Mutating a minibinder against ribosomal RNA small subunit methyltransferase D

The target is ribosomal RNA small subunit methyltransferase D: MVKRKQHSPRTSGTNGRSGSIRIISGRWRGRKLPVHDAEGLRPTTDRVKETVFNWLAPDIPRARCLDLFSGSGGLGFEAASRGAEHVVMLELNKQAHAQLKQNAESLKADNIEIHHTDALTFLNQAATPFDVVFIDPPFRKDLLEETLTKLENNGWLAANAMIYIEAEKELNSLPVPAHWHLSKDKTAGQVTFKLYEREE

The starting minibinder is: MLTFDEKARLQDELLSEILQVPEARRGGRRFPDPGNAKRQLRRQLFSGSFGDAFSDPETRRAAREIVARYRERLRR

Predicted structure:
Amino acid sequence: MVKRKQHSPRTSGTNGRSGSIRIISGRWRGRKLPVHDAEGLRPTTDRVKETVFNWLAPDIPRARCLDLFSGSGGLGFEAASRGAEHVVMLELNKQAHAQLKQNAESLKADNIEIHHTDALTFLNQAATPFDVVFIDPPFRKDLLEETLTKLENNGWLAANAMIYIEAEKELNSLPVPAHWHLSKDKTAGQVTFKLYEREE
Amino acid sequence: MLTFDEKARLQDELLSEILQVPEARRGGRRFPDPGNAKRQLRRQLFSGSFGDAFSDPETRRAAREIVARYRERLRR
């Protein structure tokens, strides 16, 4: 019964309404990118992206950015458009990954690297530090906690890195290291959006 | 009219020039991380606290003059 609701032709089959994201600012401002619509849309909207990238406006230029759970690519593509030096995007779903690659090719992007992998496997590899990390995982507390632990302990974070986390609003506190300081915090609907600054 | 990439390059040149003012060089003090110096300066520029980062009045005036030149080129 749940699959039938997710596959309703009337909501997903019209005009690409449920099948695209828009780049808000930067070198690709106004571009619309198709999205693989297998599981419906993520909660990240244009309004949320505007808020997050207003918070990060001084941090994105020339930054190395990591998008651990890329999905539609809304965060990773926006960072690349706004002047990140390099954006690494991870996606485990085969079809979503293929769509991300097609979109990067369509943009003729030279600053985006896309991997078909899960985040925990990636974080076990030899690390290169990132300045900005986006964490919008499936809502599973154990996955989030393990991701944060590997990020901090395996050398993936530069000094003063900015870490953005989307989580269910019912999580009153996130299991972050003590030297990560909450810089920005906002709730919209059932989701909370938190930005941390790593102090060293 | 400047493109996005041209504006980004000019901002990078601005930050590089600011790092050459005497307080950044003369005191022997470095920004905590040479790779992060431009990001830290960019934050100060966005927060409006830019002049406060330099203790020497002549250095602050020089930095403000550099910013003014680049803002004219950017047509903010």

All structures and binding effects described here, however plausible, are computed predictions rather than measurements.

With D12K and R43A, predicted binding suffers badly against the reference, meaning the best design so far, here the starting one. Binder D12 only grazes target R62, but binder R43, on helix 2, rests on target P58 and forms salt bridges with target D59 and E197. The mutant cannot be placed reliably on the target. Alanine has no charge to offer those acids, a plausible cause, though D12K may share the blame.

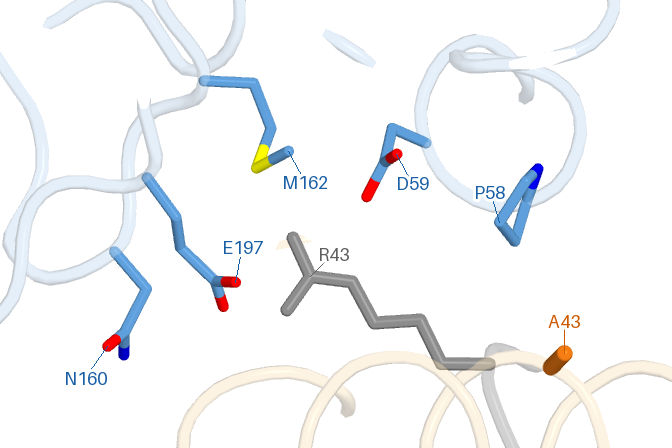
R43A, with the old side chain in gray, the new one in orange, and target P58, D59, N160, M162 and E197 in blue. In every panel, a dashed line is a polar contact in that particular model; the text counts only contacts that most of the models share.

Introduced together, F4E and F46V are a large setback for modelled binding. In the reference, F4 on helix 1 lies against target G26, R27, R82 and G83, while F46 on helix 2 covers target A57 and P58. No dependable pose remains. Glutamate puts a charge where a flat ring sat, and valine has less reach, so either could spoil the packing.

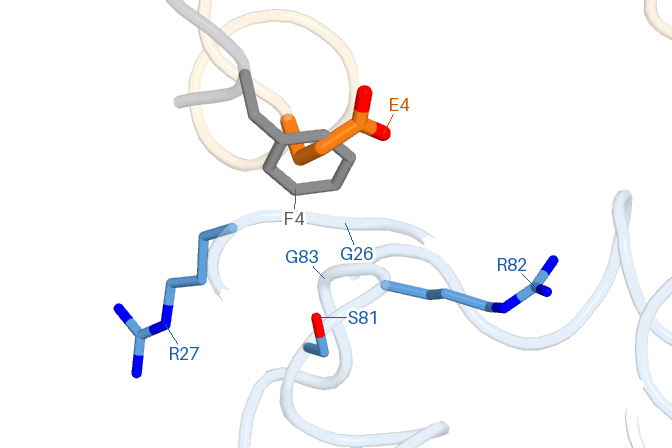
F4E beside target G26, R27, S81, R82 and G83.

Q11W with R39K strongly disfavors predicted binding. Binder Q11 has no steady partner, whereas binder R39, on helix 2, lies against target D59 and N160 and hydrogen bonds to the target backbone at A159 and N160. The mutant's placement is uncertain. Lysine keeps the charge but lacks arginine's broad fan of hydrogen bond donors; the bulky tryptophan could also interfere.

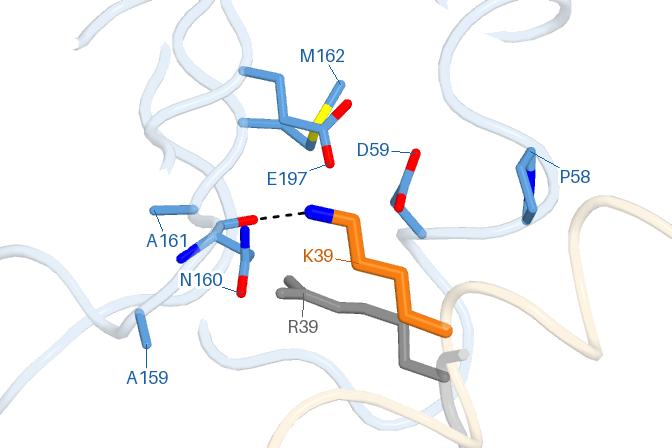
R39K among target P58, D59, A159, N160, A161, M162 and E197.

If the binder is given R39Q alone, it is expected to bind far worse. This isolates position 39, and no convincing complex forms in the model. Glutamine can donate hydrogen bonds, but it is shorter and neutral, so it probably struggles to reach the target backbone and offers little to acidic target D59.

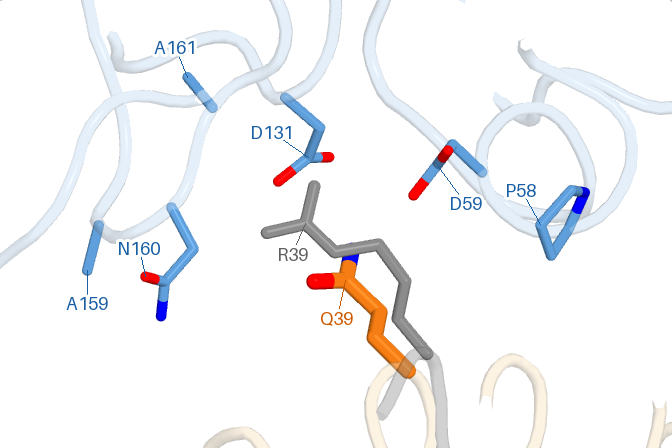
R39Q laid onto the earlier design's pose, with target P58, D59, D131, A159, N160 and A161.

With A8L, predicted binding improves. The alanine, on binder helix 1, makes no lasting contact, while leucine reaches target P61 and R62. A proline ring and the stalk of an arginine both offer nonpolar surface, which the longer side chain probably buries. This design becomes the reference.

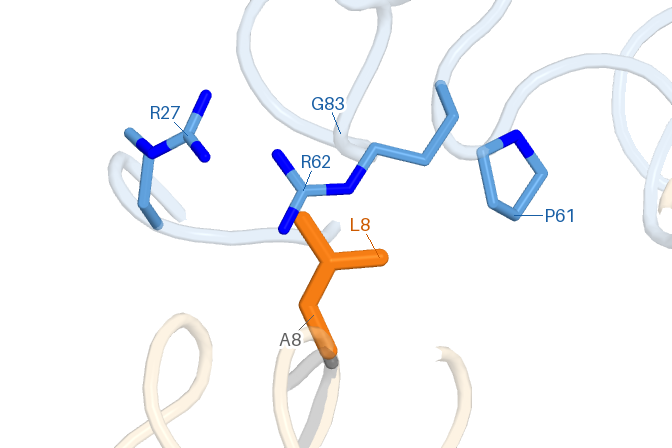
A8L with target R27, P61, R62 and G83.

Introduced into this reference, R39Y is a severe setback for computed binding. Here the arginine makes a salt bridge with target D59 as well as its backbone hydrogen bonds, and the tyrosine design has no trustworthy pose. Size alone seems insufficient, since a rigid, neutral ring cannot reproduce that polar network.

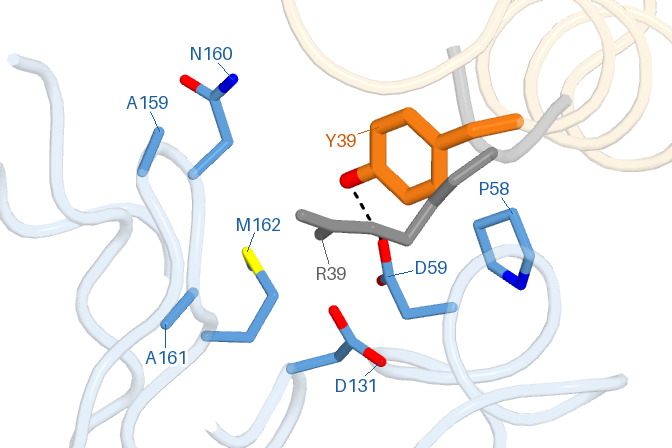
R39Y near target P58, D59, D131, A159, N160, A161 and M162.

N36M and R42I, both on binder helix 2, heavily disfavor predicted binding. In the reference, N36 hydrogen bonds to the backbone of target A159, and R42 lies across target P58 and P61, bonding to the latter's backbone. The mutant finds no clear position. Neither new side chain can donate a hydrogen bond, which may explain the loss, but their effects cannot be separated.

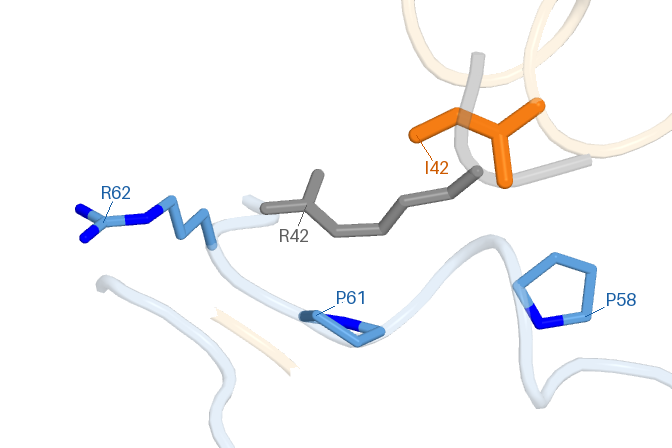
R42I beside target P58, P61 and R62.

Given L8G and R39E, the binder is expected to bind much worse. Its pose is too uncertain to read, but glycine removes the side chain that met target P61 and R62 and may loosen helix 1. Glutamate would put a negative charge beside target D59, likely turning attraction into repulsion. Both may contribute.

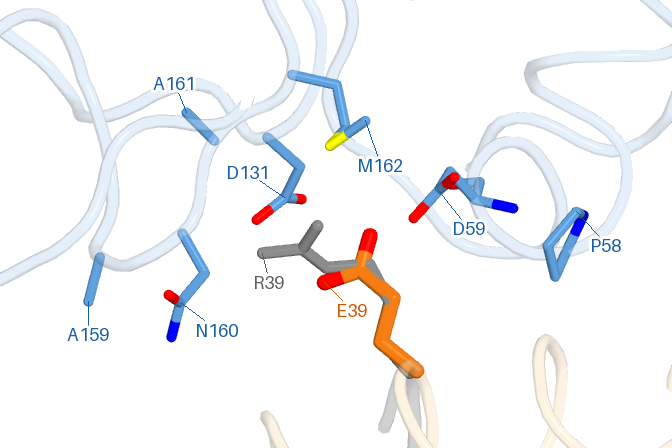
R39E laid onto the earlier design's pose, with target P58, D59, D131, A159, N160, A161 and M162.

As for L14M with R64L, modelled binding improves. Neither binder position, on helices 1 and 4 respectively, touches the target consistently before or after, so the contacts do not explain the gain. Both mutations join A8L in the new reference.

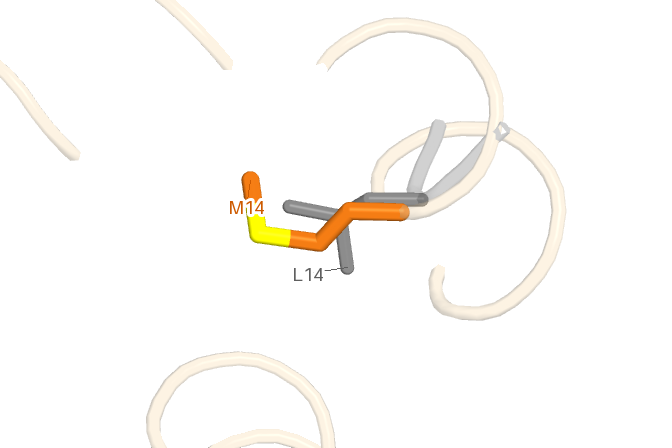
L14M, with no target residue close enough to be drawn.

Introduced into this binder, R43H is a roughly neutral change for predicted binding. The arginine's salt bridges to target D59 and E197 go, as does a hydrogen bond from binder N36 to target N160. Histidine, however, sits against target P58 and D59 and hydrogen bonds to D59, which apparently compensates. This qualifies the earlier reading of R43A: if alanine is harmful, lost packing and polar contact may matter more than lost charge. The reference keeps R43.

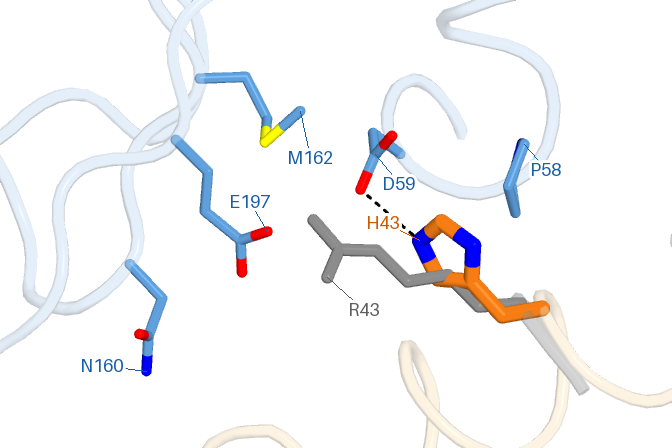
R43H with target P58, D59, N160, M162 and E197.

R9H with R42V sharply disfavors computed binding. Binder R9 merely brushes target R62, while binder R42 spans target P58 and P61, and the mutant has no reliable pose. Like isoleucine, valine branches close to the backbone and may be too short to cover both prolines. Neither mutation at position 42 appears alone, so this remains an inference.

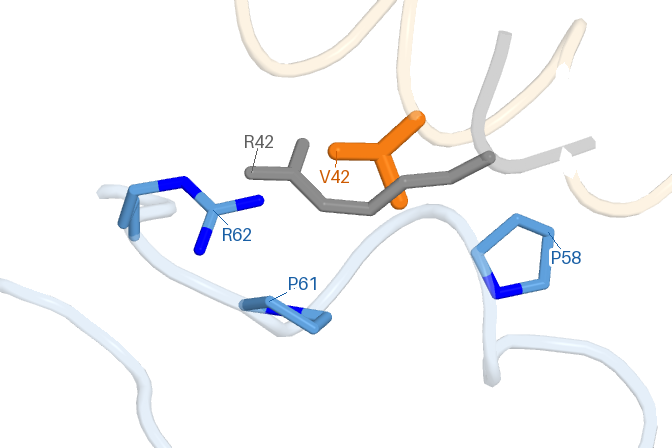
R42V next to target P58, P61 and R62.

If the binder is given L8N, it is predicted to bind worse. In the current reference, leucine nestles against target P61, R62 and G83, whereas asparagine only skims P61 and G83. The two side chains branch similarly but differ in polarity, supporting the idea that this patch rewards nonpolar bulk. L8 stays.

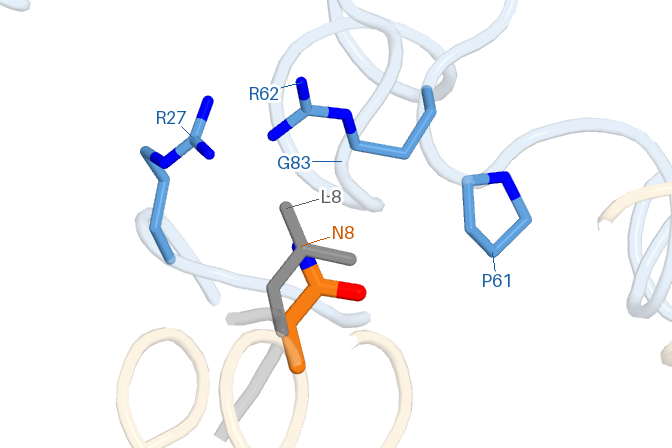
L8N beside target R27, P61, R62 and G83.

With F4G and R30I, modelled binding suffers greatly. Binder R30 sits in a loop with no regular target contact, while glycine at position 4 removes the ring that covered target G26, R27, R82 and G83. No credible pose survives. Suspicion falls on F4G, although here, as with F4E, a second mutation clouds the verdict.

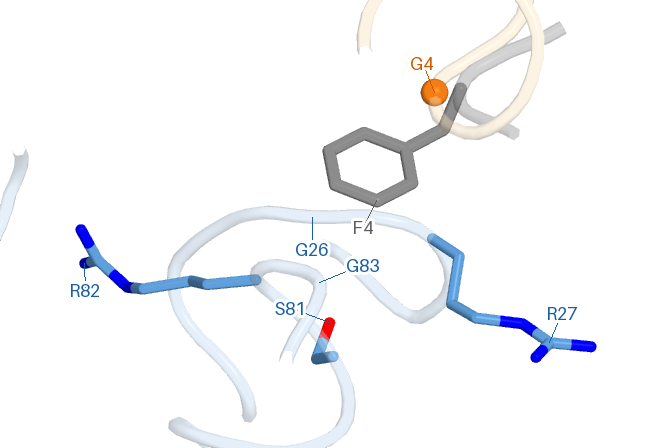
F4G with target G26, R27, S81, R82 and G83.

Introduced together, D5E and Q44L are about neutral for predicted binding. Glutamate preserves the salt bridge from binder position 5 to target R27, suggesting that either acid serves, and binder position 44, on helix 2, has no steady partner in either form. Elsewhere, binder L8 loses touch with target G83, and binder N36 loses its hydrogen bond to target N160. The reference is unchanged.

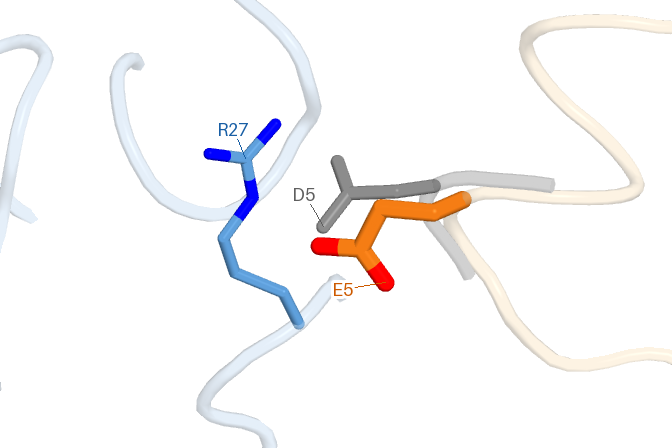
D5E beside target R27.

P22L with Q44L favors predicted binding. Neither binder position holds a stable target contact before or after, so the interface offers no explanation. Leucine generally suits a helix better than proline and might steady helix 1, but neither mutation is tried alone, so the credit belongs to the pair. Both are kept.

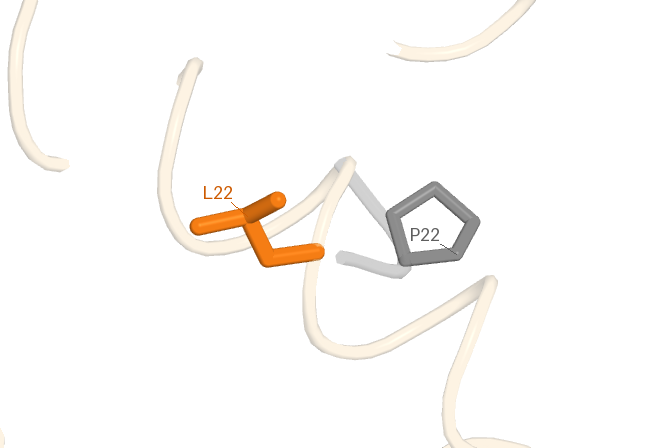
P22L, with the old binder laid onto the new pose and no target residue close enough to be drawn.

The best design carries A8L, L14M, P22L, Q44L and R64L. Its interface is modelled with confidence, and it is predicted to bind far better than the start. Its sequence is: MLTFDEKLRLQDEMLSEILQVLEARRGGRRFPDPGNAKRQLRRLLFSGSFGDAFSDPETRRAALEIVARYRERLRR

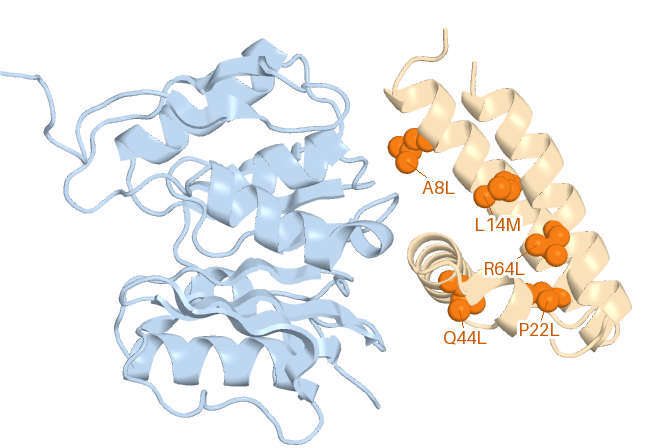
The whole final complex, with the target in pale blue, the binder in pale orange and the side chains that differ from the start as orange spheres.

The predictions favor a binder that meets this target with two helices. On helix 1, they favor an aromatic ring at position 4 against target G26, R27, R82 and G83, an acid at 5 for target R27, and a nonpolar side chain such as leucine at 8, over target P61 and G83. On helix 2, the firmest preference is arginine at 39, engaging target D59 and the backbone of target N160. Position 43 accepts arginine or histidine, each touching target P58 and making a polar contact with target D59. Arginine at 42 spans target P58 and P61, and phenylalanine at 46 covers target A57 and P58, although the evidence for these two positions, as for 4 and 5, comes from paired mutations.

The predictions argue against replacing binder R39, making position 8 small or polar and, less certainly, shortening the side chains at 4, 42 or 46. They also favor the pairs L14M with R64L and P22L with Q44L, so positions without steady target contacts deserve attention too.